The starting design was a 126-residue nanobody set against a bacterial protein of the nuclear transport factor 2 family, possibly a single domain of it. All structures and outcomes here came from prediction, and no binding was measured. Residues are numbered sequentially along each chain, not by an antibody scheme.

Target sequence: MSDTTTDALREITEARAIEILKAKYFRLLDTKQWDAWRALFTDDFEGTYEGPHPDIQFSSADEMVAMNRKMLADASTVHHGHTPEIDLTGADTATGIWAMVDIVKLGDGFTGYGHYHDEYRKVNGEWKIAKTHLRRTVVEPGTPREA

Starting nanobody: QVQLQESGGGLVMTGGSLRLSCAVSGRTFDNLDMAWFRQAPGKEREFVSGMLDLLDSTYSADSVKDRFTISRDKTKNTVYLQMNSLKPEDTAVYYCAAPRSSGFILNLEERFYHYWGQGTQVTVSS

The two are predicted to dock like this:
Amino acid sequence: MSDTTTDALREITEARAIEILKAKYFRLLDTKQWDAWRALFTDDFEGTYEGPHPDIQFSSADEMVAMNRKMLADASTVHHGHTPEIDLTGADTATGIWAMVDIVKLGDGFTGYGHYHDEYRKVNGEWKIAKTHLRRTVVEPGTPREA
Amino acid sequence: QVQLQESGGGLVMTGGSLRLSCAVSGRTFDNLDMAWFRQAPGKEREFVSGMLDLLDSTYSADSVKDRFTISRDKTKNTVYLQMNSLKPEDTAVYYCAAPRSSGFILNLEERFYHYWGQGTQVTVSS
């Protein structure tokens, strides 16, 4: 009884912490807070952006941050995730699948739709993103409004 | 604004090579993504090879991977498509294309491209 209640509380608490982590991922990226964004990732992070476009692969968080900082310097972006499927796979490991939409206003820009497939690791009591695989299944052209 | 003009097409034997050129001119040629598309008779225009300027990266469609290479000479404002080991199924009109500005991803569909050249015919004979 108490063991079952404690397990349920841990699952809820840990899932909520991971939700907050991912919310910060979106917000810090969109507000270009690159140092704070970098701090969300493990030192051995790797990532992939996959879609109806060539894959972009990152062998480190520093590589991913550098690319996004360079590419998005003059862009406005919105990254939203929702309806996560979070699975606590161990005491310090978890996975998450997030439905997502992103809007990238760089030139004409685009709107992307798909899912994040993330891996998380707890490091010194704090959840971090260890792996990100963004799979865009739909990309639509943006609409130019600048003159 | 941006004007694109292809050249270098022609008749070539199977197994041969050809280099297409795309001269870029206009008020604002600087840091543009570029792509080559092709259209065989009765078919939709399809992506061949492209480059994403901001990452200095290139990509070629699986059907031409390892045979076709896109490159650029910024001092000549020219983009090239080097086509090696040509096959009859490579017969098409080849177009160079560019979006209005450099982007975050390299788009593979023609609807993302605003500027187009007039095309150059490539015919690969047996």

CDR3 supplied most of the interface. Its F104 lay in a hydrophobic patch formed by target Y49, M67, M71, L72 and F110. Binder I105, L106 and L108 lined the target's H53–P54 loop, R111 and F112 met the target's V139–P141 strand, and R100 paired with target D108. From CDR2, L54 and L55 rested on the helix carrying target M71, and Y59 touched target P54.

The first variant, L108P/R111K/F112L, changed a leucine on target H53 and P54, an arginine salt-bridged to target E140, and a phenylalanine along target V139–P141. Its predicted effect on binding, judged against the start, was a large reduction. No reliable pose emerged. Proline may have distorted CDR3, but the mutations could not be judged separately.

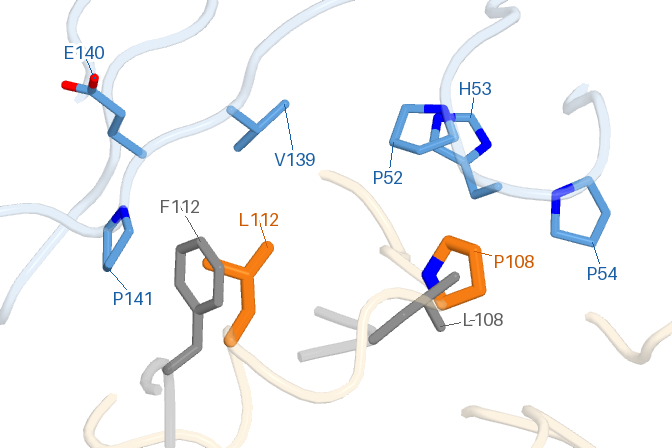
F112L and L108P near target P52–P54 and V139–P141, with old side chains gray, new ones orange and target residues blue. These views use one predicted model apiece and draw its polar contacts as dashes; the description keeps to bonds found in a majority of the models.

L55Y/Y59L/R100Y replaced the side chains on target M67 and M71, on target P54, and on target D108, respectively. The model had this variant lowering affinity sharply and could not place it with confidence. Tyrosine cannot form the salt bridge that R100 made, which was one plausible cost.

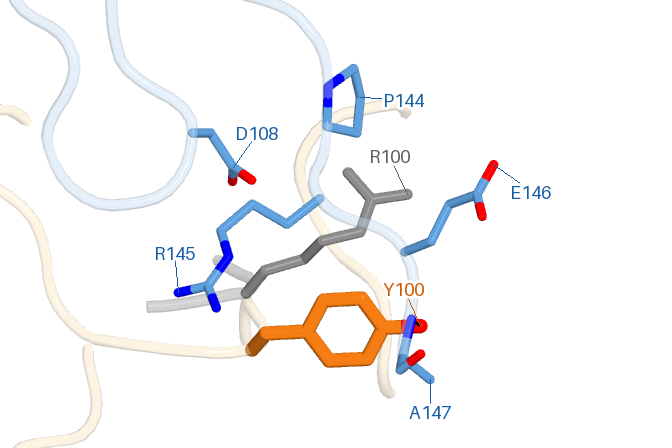
R100Y with target D108 and P144–A147.

In L52F/L54M/F112W, L52 had grazed target M71, L54 had lain against it, and F112 had covered target V139–P141. Put simply, the binder was expected to stick less tightly. F52 now leaned on target M71, M54 kept the old contacts and W112 also reached target F110, while binder L106 left target P54. The larger rings may have shifted the fit.

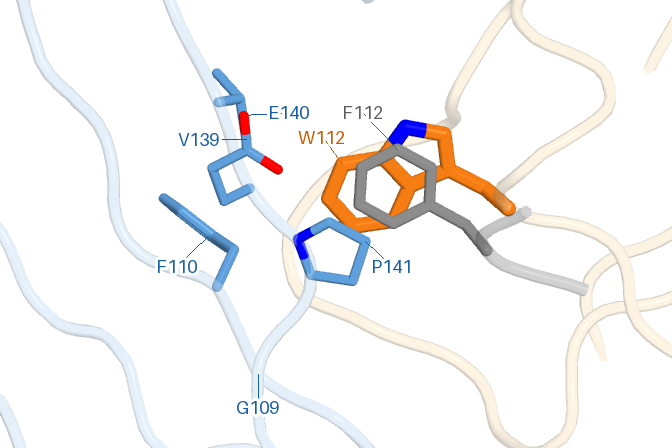
F112W with target G109, F110 and V139–P141.

Y59F/G103L/F112V altered the tyrosine on target P54, a glycine skimming target M71 and L106, and the ring on target V139–P141. The computed effect was a large loss of binding, with no dependable pose. Leucine may have crowded the glycine's position, or valine may have covered too little of the strand.

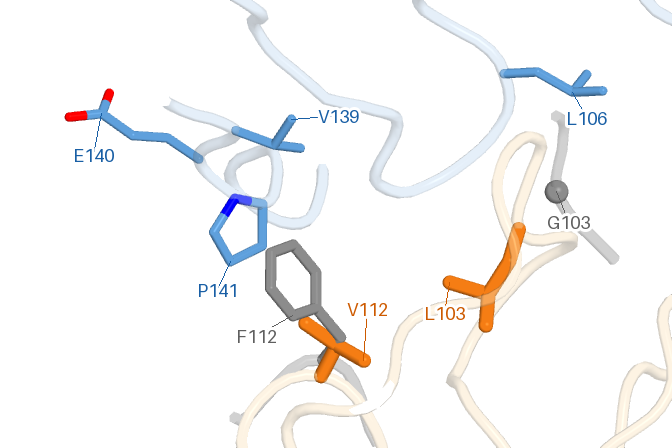
F112V and G103L with target L106 and V139–P141.

L54K/Y59F/P99V changed L54, which touched target M71 and hydrogen-bonded through its backbone to target K70, along with Y59 on target P54 and P99, which had no lasting contact. This combination raised predicted affinity and became the running best. K54 and F59 kept their predecessors' contacts. V99 settled against target D108, and binder R100 gained backbone hydrogen bonds to the same residue, although F104 lost target F110 and R111 lost target P141. Removing proline may have freed the backbone to pair with the target's loop.

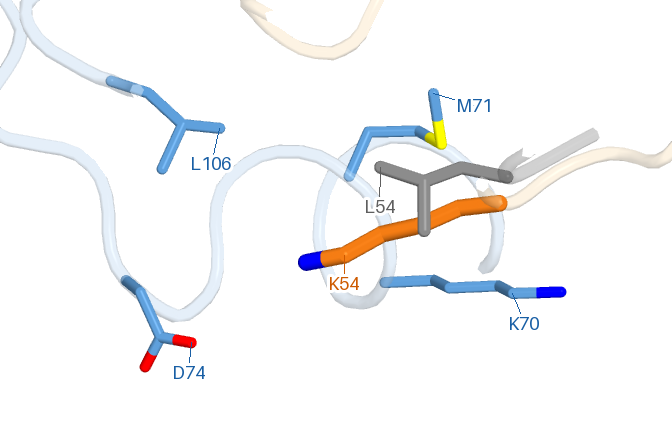
L54K with target K70, M71, D74 and L106.

S101L/F104H/H114D/Y115Q replaced a serine brushing target L106–D108, the phenylalanine in the hydrophobic patch, a histidine on target D108 and R145, and a tyrosine without steady contact. The binder was predicted to hold about as tightly as before, so the running best stood. L101 made backbone hydrogen bonds with target D108 and G109, and H104 hydrogen-bonded to target R136. However, D114 put a negative charge beside target D108, and binder R100 lost its salt bridge. Gains and losses probably cancelled.

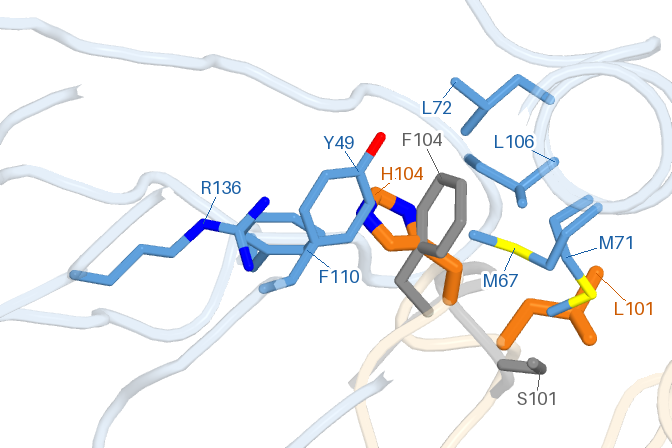
F104H and S101L with target Y49, M67, M71, L72, L106, F110 and R136.

F59V/R100T/F104I/R111L exchanged the rings on target P54 and in the hydrophobic patch, as well as the arginines paired with target D108 and E140. Against the running best, the modelled effect was a steep reduction. The pose became uncertain, perhaps because shorter, uncharged side chains gave up packing and charge pairing at once.

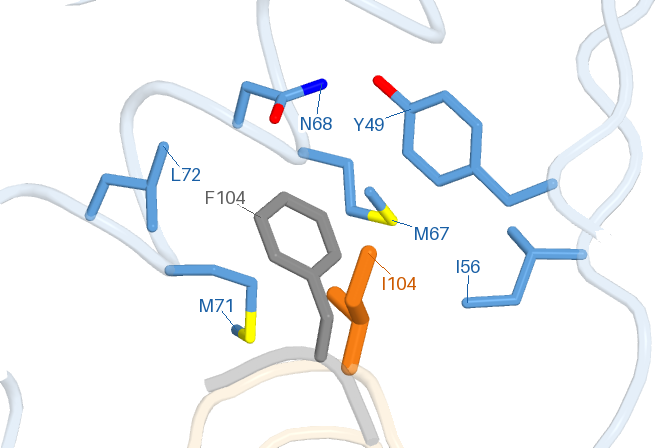
F104I with target Y49, I56, M67, N68, M71 and L72.

N107M changed a single CDR3 residue that had no persistent contact with the target. It raised computed affinity and was carried forward. M107 lay against target F110 and V139, while binder K54 lost its backbone hydrogen bond to target K70. A long, flexible, nonpolar side chain apparently covered hydrophobic surface that asparagine had left unused.

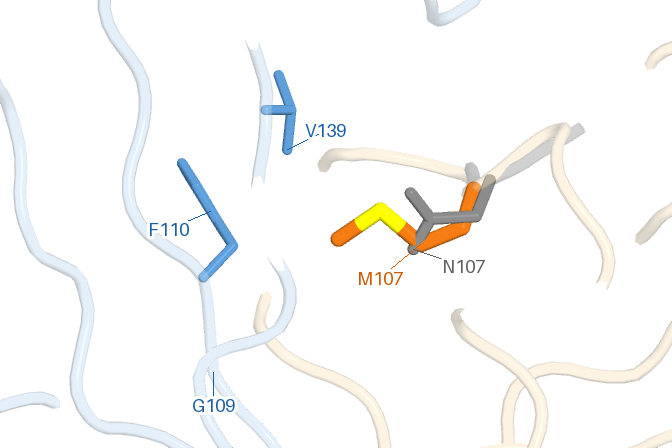
N107M with target G109, F110 and V139.

H114L replaced a histidine that now touched target D108, T143 and R145 and hydrogen-bonded to the backbone of T143. The binder was expected to grip less tightly, and the mutation was set aside. Leucine only grazed target D108 and R145, so it probably surrendered a polar contact without finding packing in return.

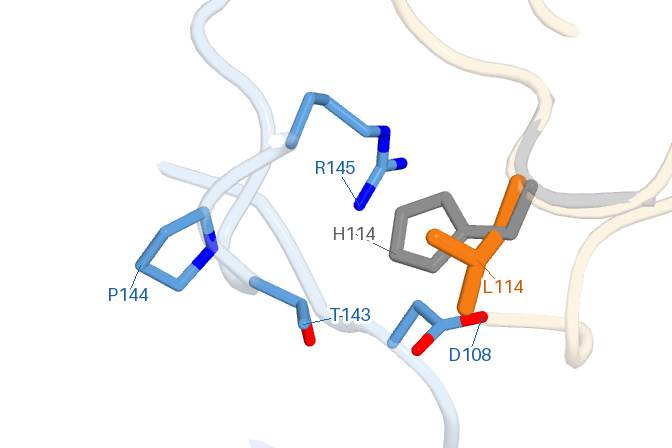
H114L with target D108 and T143–R145.

F104L/L108F/H114R changed that same histidine, the ring in the hydrophobic patch and the leucine on target H53 and P54. The predicted effect on binding was a reduction. F108 added target P52 and R114 formed a salt bridge with target D108, but L104 no longer reached target I56, N68 or L72. Poorer filling of the patch may have outweighed the additions.

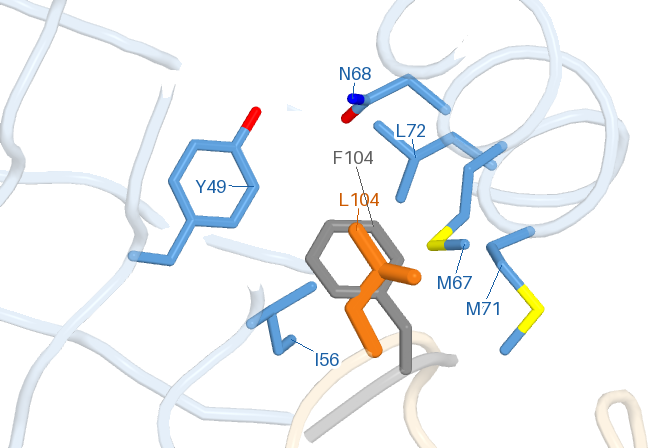
F104L with target Y49, I56, M67, N68, M71 and L72.

S101G/G103S/L108Y/R111F altered two small residues at the edge of target L106, the leucine on target H53 and P54, and the arginine paired with target E140. Modelled affinity fell greatly. Without a trustworthy pose, there were no contacts to explain the fall.

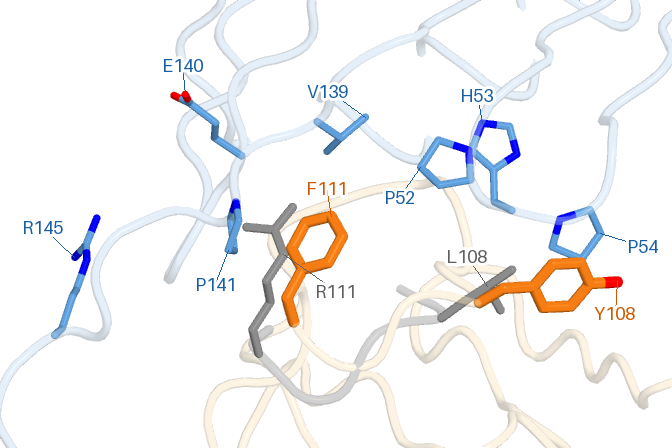
L108Y and R111F with target P52–P54, V139–P141 and R145.

In R100K/G103S/L106F/F112Y, R100 had been bonded to target D108, G103 had skimmed target M71 and L106, binder L106 had touched target P54, and F112 had lain along target V139–P141. The binder was predicted to stick far less tightly. S103 met target F110, F106 stayed on target P54, and Y112 hydrogen-bonded to the backbone of target V139 but left E140. K100, though still positive, lost the salt bridge and a backbone pairing with target D108, which may have contributed.

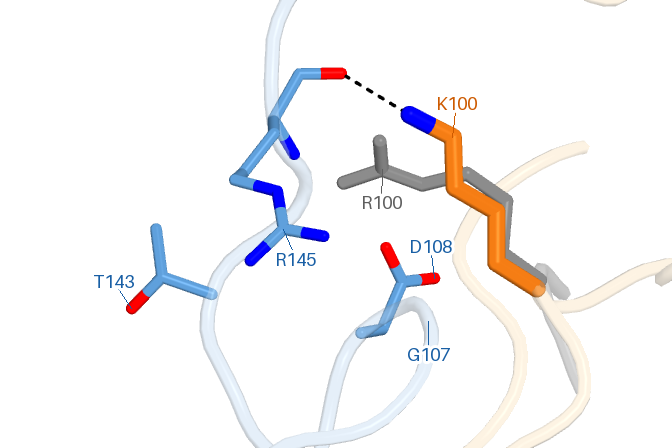
R100K with target G107, D108, T143 and R145.

K54L/I105L/M107N/Y113F changed K54 on target M71, I105 on target H53 and F110, M107 on target F110 and V139, and Y113, which just reached target R145. The computed effect was a large reduction. L54 and L105 kept the same partners and F113 had no steady one, while N107 touched only target P52. Binder L106 and L108 also lost contacts with the target's H53–P54 loop. Undoing N107M probably accounted for part of the drop.

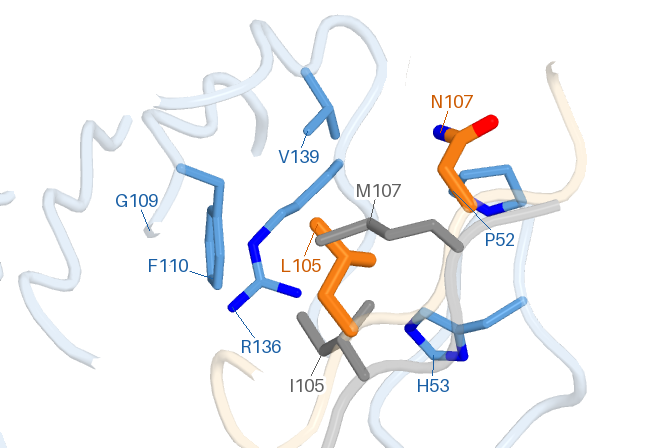
I105L and M107N with target P52, H53, G109, F110, R136 and V139.

I105F/R111H/F112L/H114L replaced the isoleucine on target H53 and F110, both residues along target V139–P141, and the histidine bonded to target T143. Predicted affinity rose, making this the running best. F105 extended to target Y49, I56 and R136. H111 gave up the salt bridge but kept the hydrogen bond to the backbone of target V139. Binder L108, E109 and L112 gained contact with target P52, with L108 also pairing through its backbone, and L114 lay on target D108 and P141. The larger ring may have helped reseat CDR3, which would explain why H114L, unfavorable alone, was tolerated here.

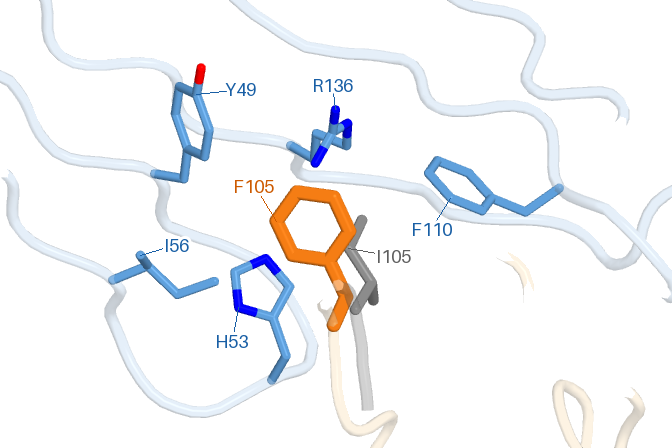
I105F with target Y49, H53, I56, F110 and R136.

G103F put an aromatic side chain on the glycine that lightly touched target M71 and L106. The binder was expected to hold less tightly, and glycine was retained. F103 reached target F110, but binder M107 lost its contact there. The ring seemed to compete for surface already in use, and the loop may also have needed glycine's flexibility.

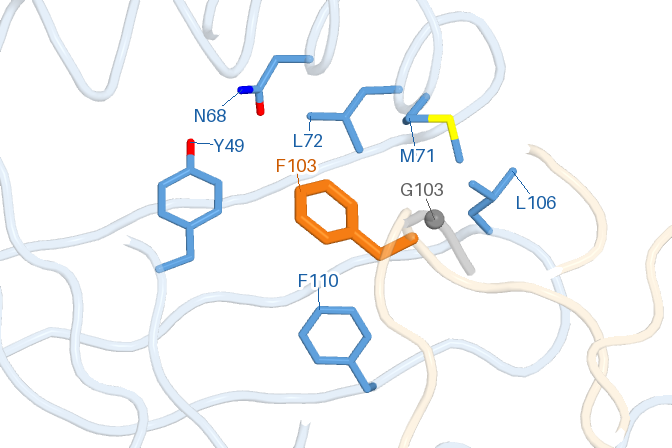
G103F with target Y49, N68, M71, L72, L106 and F110.

S102R/F104M/L108V changed a serine on target L106, G109 and F110, the phenylalanine in the hydrophobic patch, and the leucine along target P52–P54. The predicted effect was an improvement, and all three mutations were kept. R102 hydrogen-bonded to the backbone of target G109, and M104 preserved the ring's contacts. V108 let go of target H53 and P54 but stayed paired with P52, which binder M107 now also touched. The new hydrogen bond and methionine's adaptable shape may both have helped, though neither was tested alone.

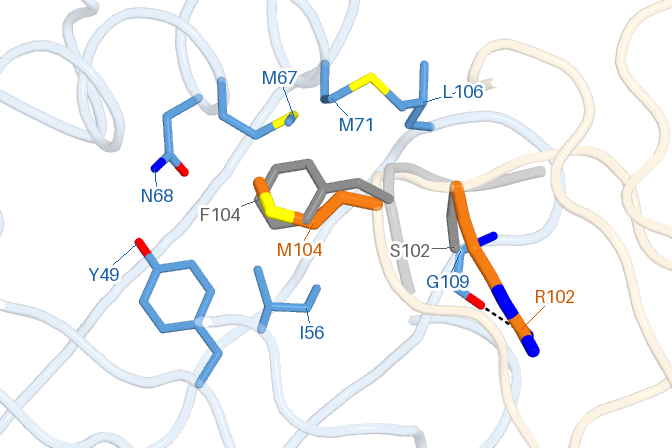
F104M and S102R with target Y49, I56, M67, N68, M71, L106 and G109.

That variant was the best overall. Its modelled interface was confident, and it was predicted to bind far better than the start.

Final nanobody: QVQLQESGGGLVMTGGSLRLSCAVSGRTFDNLDMAWFRQAPGKEREFVSGMLDKLDSTFSADSVKDRFTISRDKTKNTVYLQMNSLKPEDTAVYYCAAVRSRGMFLMVEEHLYLYWGQGTQVTVSS

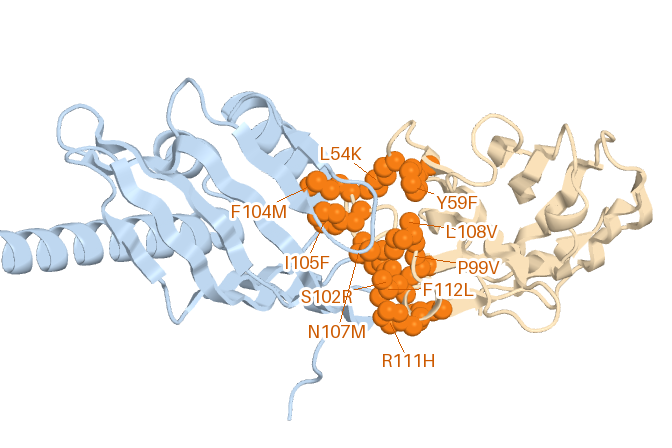
The final complex, with the target pale blue, the binder pale orange and side chains that differ from the start as orange spheres.

For this target, the predictions favor a CDR3 that fills the hydrophobic surface around target Y49, I56, M67, M71 and F110. That means methionine or phenylalanine at binder position 104, an aromatic ring at 105 and methionine at 107, the only gain shown by a single mutation. Around this core, they favor valine at 99 and arginine at 100 against target D108, arginine at 102 by target G109, and backbone hydrogen bonds from 108 and 111 to target P52 and V139. Leucines at 112 and 114 suit the surface around target P141 in the final arrangement, while nonpolar L55 and F59 in CDR2 cover the target's helix and P54. The salt bridge to target E140 appears dispensable.

The predictions argue against bulk at binder position 103. More tentatively, since these mutations came in groups, they disfavor replacing R100, branched aliphatic residues at 104, proline or aromatic rings at 108, and a negative charge next to target D108.